Mutating a nanobody against a Pseudoxanthomonas diphosphokinase

Our target is 2-amino-4-hydroxy-6-hydroxymethyldihydropteridine diphosphokinase from Pseudoxanthomonas.

Here is its sequence: MSTETYRYILLLGSASSPVAEAGESRREQQLRRARDLLKQRGKVLARSGVVHADSVVPGDGDRYVNQALLFASSLPREAFGAWLKTLEQRLGRGEGEGACAIDIDLVGECDAQGRMLWENAGKLEHALFRELVGRVVRR

And here is the starting nanobody, numbered sequentially along the chain: QVQLVESGGGLVQSGDSLRLSCTASGRSPRIVLMGWYRQAPGKRRELVADIVGDRYAGYADSVKGRFTISRDNTKDTVYLQMNSLKPEDTAVYYCNAATKSGKGDYWGKGTQVTVSS

The two are predicted to dock like this:
Amino acid sequence: MSTETYRYILLLGSASSPVAEAGESRREQQLRRARDLLKQRGKVLARSGVVHADSVVPGDGDRYVNQALLFASSLPREAFGAWLKTLEQRLGRGEGEGACAIDIDLVGECDAQGRMLWENAGKLEHALFRELVGRVVRR
Amino acid sequence: QVQLVESGGGLVQSGDSLRLSCTASGRSPRIVLMGWYRQAPGKRRELVADIVGDRYAGYADSVKGRFTISRDNTKDTVYLQMNSLKPEDTAVYYCNAATKSGKGDYWGKGTQVTVSS
Repeated sequence: MSTETYRYILLLGSASSPVAEAGESRREQQLRRARDLLKQRGKVLARSGVVHADSVVPGDGDRYVNQALLFASSLPREAFGAWLKTLEQRLGRGEGEGACAIDIDLVGECDAQGRMLWENAGKLEHALFRELVGRVVRR
Repeated sequence: QVQLVESGGGLVQSGDSLRLSCTASGRSPRIVLMGWYRQAPGKRRELVADIVGDRYAGYADSVKGRFTISRDNTKDTVYLQMNSLKPEDTAVYYCNAATKSGKGDYWGKGTQVTVSS
């Protein structure tokens, strides 16, 4: 009967071909669907705004959106990471045409004061990602 | 491919208990999560309970305290102990398994649970 709550930092990403859109894009819809699935096993404590970006990969014409979350869960790190991979699989199973890529990256964990306990430095090499993470851990 | 076979459903009286079981078979991608969903006539399929590994159970609010999920990883079998059943629990109960690779998400054919008052 664990009462522990872990405070994970997540970096969400979604990408698709640019199309003319009114209102919420498919990429933003995928981020919302990801947040909804995450809530089955925890609570979003904070989230950054959604940031639109071009790909960092040369020749990739897709448009990207990113968002950081501070997320409370009772799952310890290894179980949480495994669970996140199942969510990515569910979200990546196309819901028809215009498949929209989704990443849910576990990039770190912090204590209640926002001090990082550990981080995945490889996922935070891009300055944008470090900025987004900073927005959610400083509250 | 993973095949899921449910058993243990039936017709019972309000206040009774039932135990559902579901066994996964077939080619064995690693199953990370198993669980139970249910669907009553005219309603959307809803999560009842799931378990990550064999230790980290989660429950819908409507069943907390009455239902218990458990898993035997050595047999890829998940169980749902349903106590204090109510007519509102009447539904087809579906076993679900999630993997990190392959199709990612697998469903059983369902087992009917009917609770009469």

Every structure here is predicted, and every binding outcome is computed from those structures rather than measured.

We begin with L33I/D105L. The binder's L33, in CDR1, grazes target W83, while D105, in CDR3, forms a salt bridge with target R90. The pair is strongly disfavored by the calculation, so the starting sequence remains the current lead. No reliable complex emerges, and we cannot separate the effects of the two mutations.

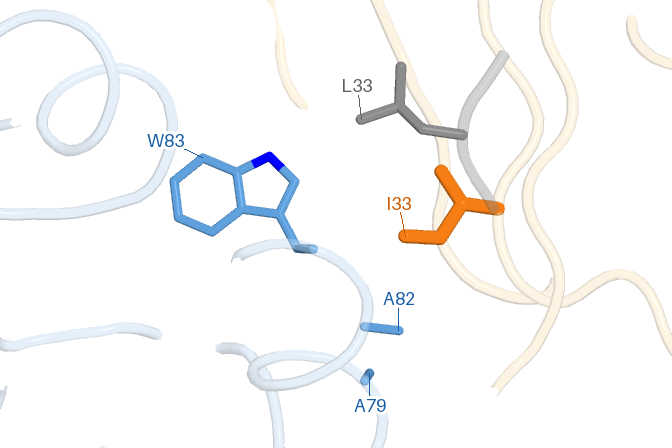
L33I is shown with the old side chain in gray, the new one in orange, and target A79, A82 and W83 in blue. Here and below, any dashes link polar atoms that lie close in one sampled model; some don't hold up in repeat predictions, and the text doesn't count them.

Next comes G58L/G104V. In CDR2, G58 lightly touches target R41, and in CDR3, G104 brushes target Q89 and R93. This design is predicted to bind far more weakly, and its position on the target is uncertain. Glycine fits tight spaces and unusual backbone angles, so either replacement could be the difficulty.

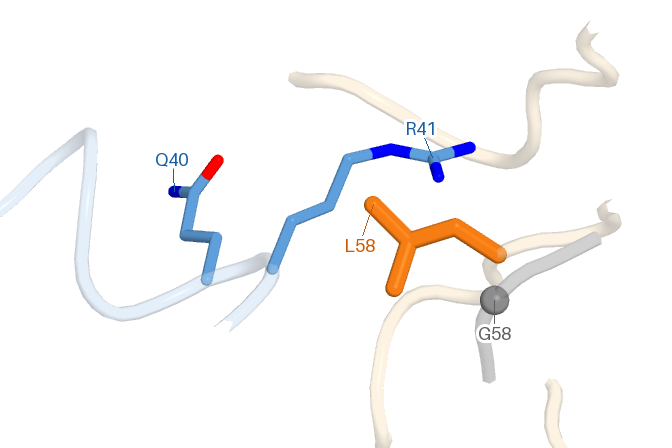
Here is G58L beside target Q40 and R41.

Now consider I51E, in CDR2, where the isoleucine makes only glancing contact with target R41. The mutation is expected to hurt a great deal. There is no dependable pose to inspect, but this position usually faces a nanobody's core, and burying a charge there may unsettle the loop.

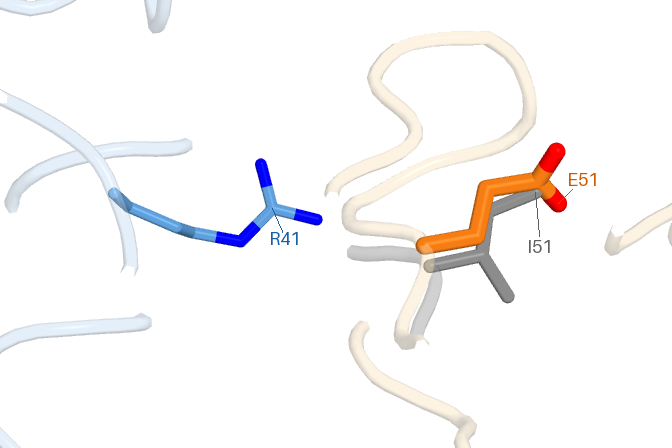
I51E appears with target R41.

A98L enlarges a CDR3 alanine that rests against target T86. In silico, it underperforms badly. The binder finds no convincing placement, perhaps because alanine sits too close to the target helix to leave room for leucine.

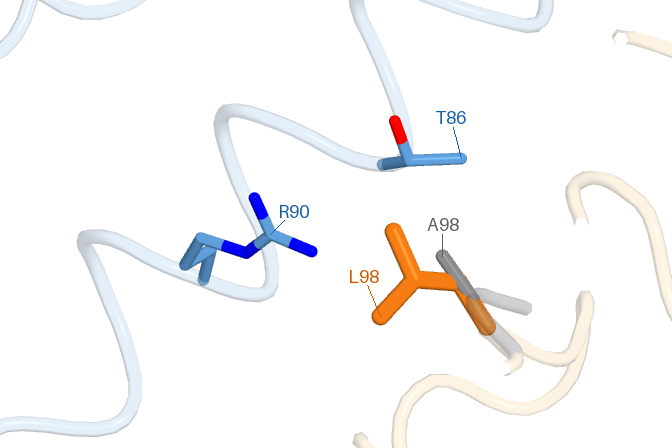
This view shows A98L with target T86 and R90.

V32A/Y56F trims two side chains. V32, in CDR1, lies against target A82 and T86. Y56, in CDR2, covers target L75, P76 and A79 and has a backbone hydrogen bond with target R41. The calculation heavily disfavors the pair and yields no trustworthy complex. Losing valine's nonpolar surface, tyrosine's hydroxyl or both could be responsible.

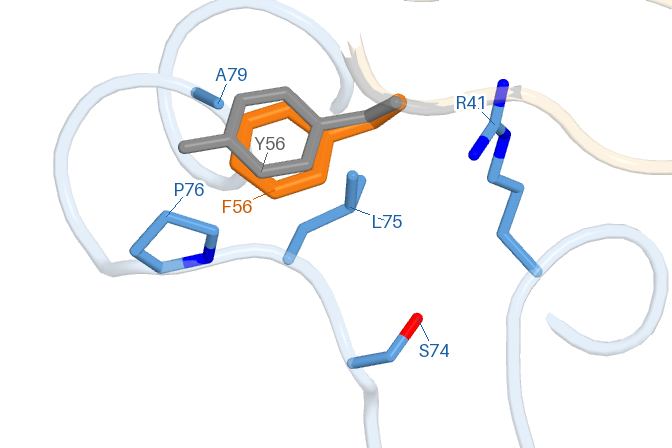
Y56F is laid onto the earlier design's pose, near target R41, S74, L75, P76 and A79.

With K100V, we replace a CDR3 lysine that leans on target K85 and has a backbone hydrogen bond with target Q89. Predicted binding is essentially unchanged, and we keep the starting sequence. The valine makes no lasting target contact, while the binder's framework residue L47 picks up target Q40. The lysine's contacts therefore seem dispensable.

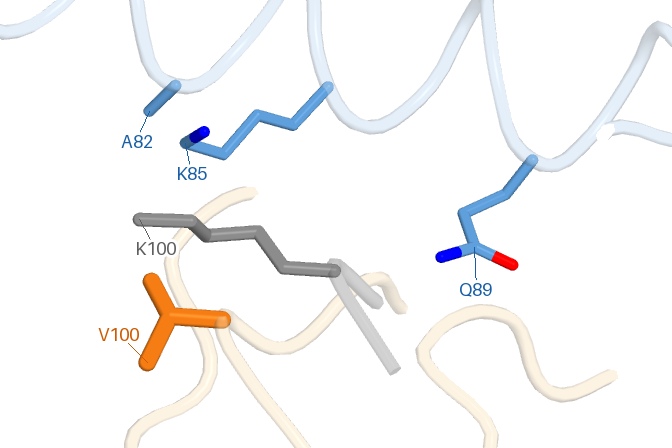
K100V is drawn with target A82, K85 and Q89.

G53L adds a side chain in CDR2, where the glycine has no consistent contact with the target. This design is predicted to bind more tightly and becomes the current lead. The leucine reaches target E78 and A79, plausibly extending the nonpolar contact made by CDR2. Elsewhere, binder L33 meets target T86, binder L47 meets target Q40, and binder G102 gains a backbone hydrogen bond to target Q89. In exchange, binder V32 leaves target T86, and binder K100 releases target K85 and Q89.

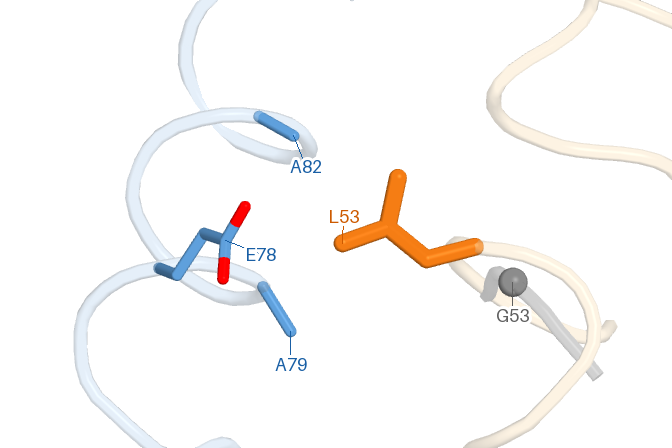
We see G53L alongside target E78, A79 and A82.

Carrying G53L forward, we try V52I/G58Y, both in CDR2. V52 sits against target A79 and W83, and G58 just reaches target R41. The design underperforms the current lead by a wide margin in silico. I52 keeps the valine's partners and adds target R41, while Y58 contacts target Q40 and binder L47 loses it. The tyrosine may crowd this edge, though the isoleucine could also contribute.

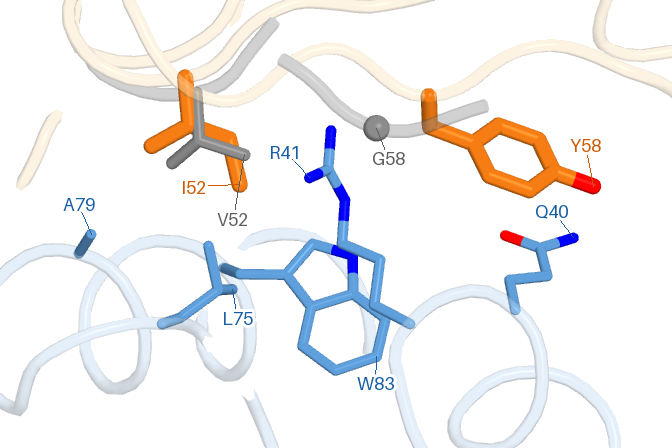
V52I/G58Y is shown among target Q40, R41, L75, A79 and W83.

G58E changes that glycine alone, placing an acid where it skims target R41. The prediction is for much weaker binding. The glutamate lies against the arginine without forming a salt bridge, and binder L47 and L53 lose target Q40 and E78, respectively. Taken with the leucine and tyrosine designs, this suggests that position 58 has little room for a side chain.

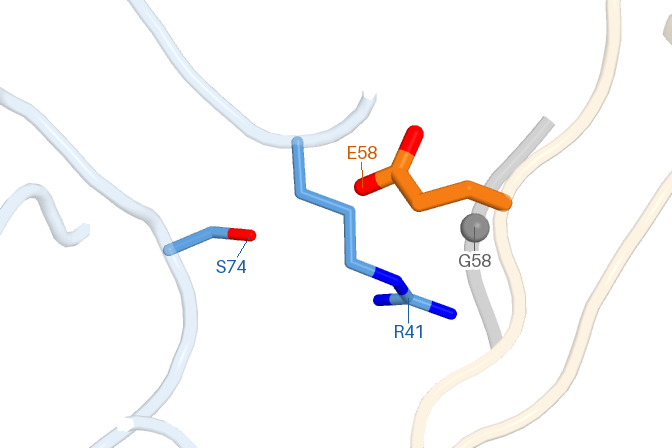
G58E appears next to target R41 and S74.

Back in CDR3, D105E lengthens the acid that pairs with target R90. The calculation has no real preference, so the current lead stays. Glutamate keeps the salt bridge and also rests along the arginine. Binder V32, V52 and K100 gain contact with target T86, R41 and K85, respectively, but binder L33 and L47 lose their packing, and framework Y37 loses its hydrogen bond to target R90. These shifts may simply cancel.

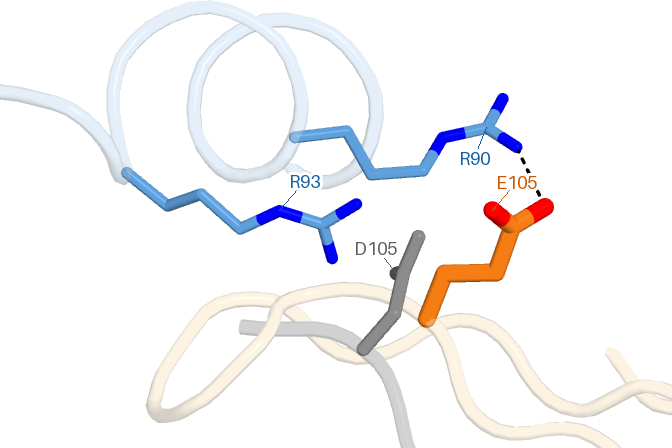
Here D105E is drawn with target R90 and R93.

K100L/D105L removes two charges from CDR3. In the current lead, K100 has no stable partner, and D105 still bridges to target R90. Together the mutations are expected to help, and both join G53L in the current lead. L100 settles against target K85 and L105 against target R90, while the backbone hydrogen bond to target Q89 passes from binder G102 to T99.

Lysine and arginine have long hydrocarbon stems, which the leucines probably exploit, although we cannot credit either mutation alone. Recall that D105L fared poorly alongside L33I, so that result may reflect L33I or the different background.

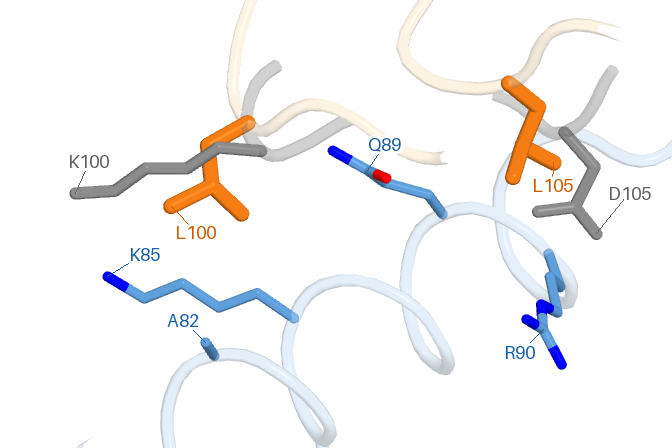
K100L/D105L is shown with target A82, K85, Q89 and R90.

We return to CDR2 for V52L, where the valine contacts target A79 and W83. This design outperforms the current lead in silico and takes its place. Leucine holds both partners and extends to target L75, so its longer reach seems to suit this hydrophobic patch. Meanwhile, target R90 gains packing from binder Y37 and a hydrogen bond from binder N96, though binder L53 slips off target E78.

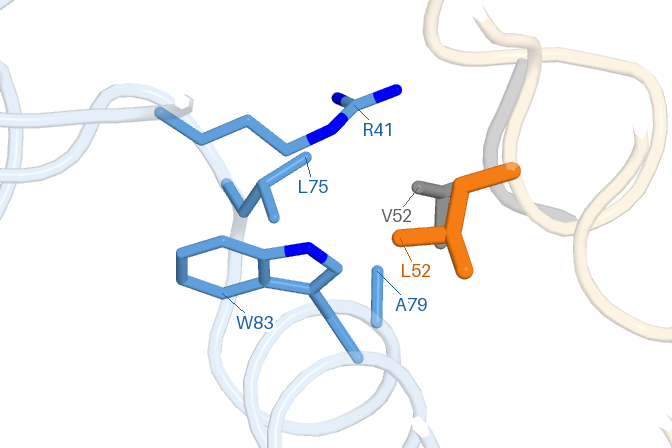
This close-up shows V52L with target R41, L75, A79 and W83.

A57T alters a CDR2 alanine at the fringe of target R41. It is expected neither to help nor to hurt, and we leave it behind. Threonine's contact is just as faint, suggesting that the added atoms contribute little to the interface.

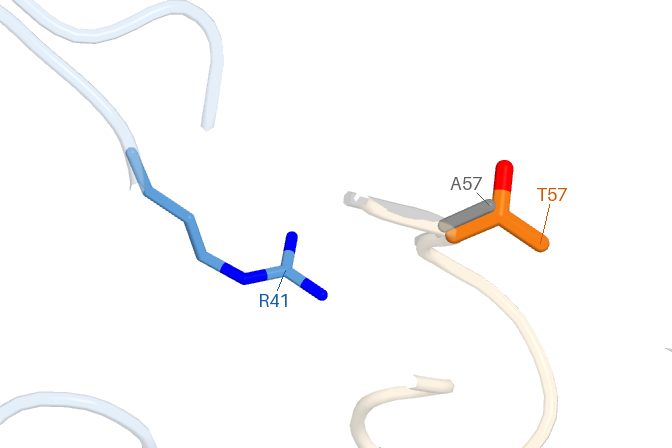
A57T is pictured with target R41.

T99S removes a methyl group from a CDR3 residue that now only brushes target Q89. The computed outcome is about level, so the current lead stands. Serine touches that glutamine just as lightly, and the methyl appears unimportant.

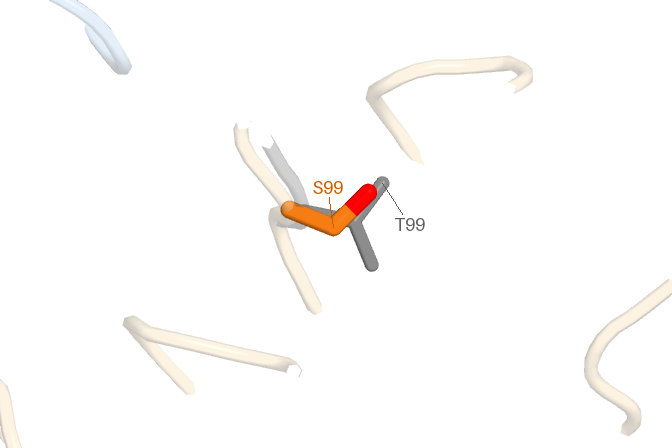
T99S is shown with no target residue close enough to draw.

Now take A57T/L105E. In CDR2, A57 grazes target R41, and in CDR3, L105 lies across target Q89 and R90. This design is predicted to bind more weakly and is not kept. T57 remains peripheral, while E105 forms salt bridges with target R90 and R93. However, binder L33 loses target T86, and target R90 loses its packing with binder Y37 and its hydrogen bond with binder N96. Since A57T alone is neutral, L105E is the likely cause, its salt bridges apparently failing to repay what is lost.

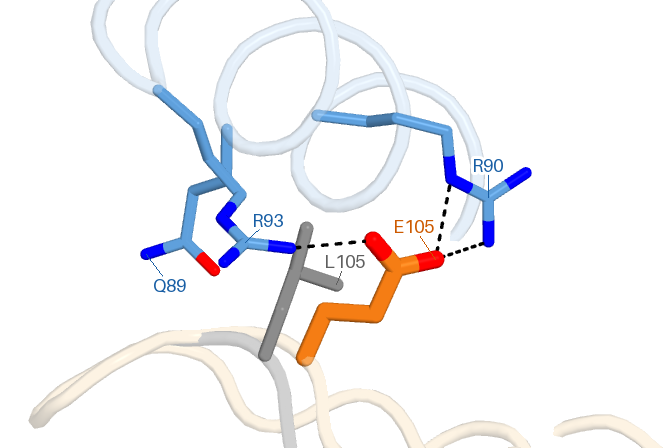
L105E appears beside target Q89, R90 and R93.

L52F puts an aromatic ring in place of the CDR2 leucine that nestles against target L75, A79 and W83. It is sharply disfavored by the calculation, and we keep the leucine. No credible pose is found, possibly because the rigid ring is too large for this patch.

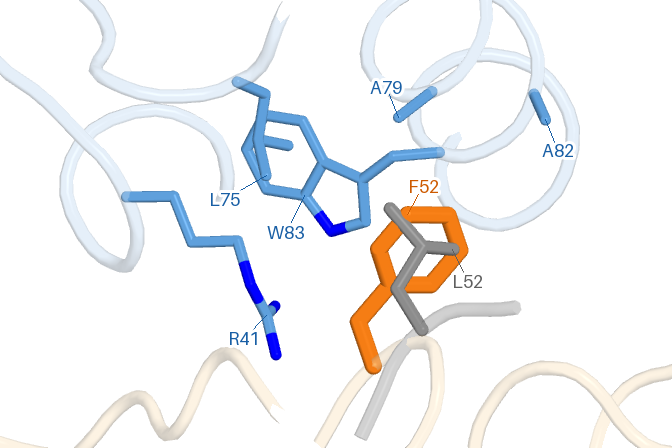
L52F is drawn among target R41, L75, A79, A82 and W83.

The best design overall is therefore V52L/G53L/K100L/D105L. It is predicted to bind far more tightly than the starting nanobody, and its interface is modelled with confidence.

Here is its sequence: QVQLVESGGGLVQSGDSLRLSCTASGRSPRIVLMGWYRQAPGKRRELVADILLDRYAGYADSVKGRFTISRDNTKDTVYLQMNSLKPEDTAVYYCNAATLSGKGLYWGKGTQVTVSS

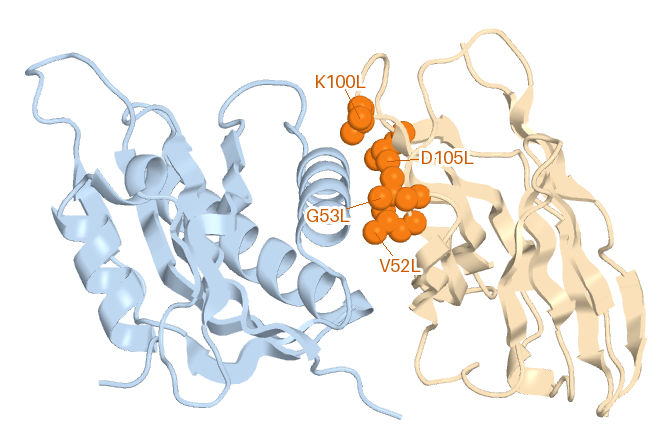
The whole final complex has the target in pale blue, the binder in pale orange and the mutated side chains as orange spheres.

So what does this target want from a binder? The predictions favor nonpolar side chains of the right size over target L75, P76, A79 and W83, supplied here by CDR2's L52, L53 and Y56. Along the target helix from K85 to R90, they favor leucines at binder positions 100 and 105, taken together, with binder L33 and a small A98 against target T86. Polar contacts persist too, though no mutation tests these positions: binder D50 forms a salt bridge with target R41, and binder Y37 and N96 hydrogen-bond to target R90.

The predictions argue against phenylalanine at binder position 52, leucine at 98, an acid at 51, and giving up the glycine at 58. They also disfavor trimming V32 and Y56 together, while conservative changes at 57 and 99 make little difference. And at binder position 105, they favor a leucine lying along target R90 over a glutamate that matches its charge.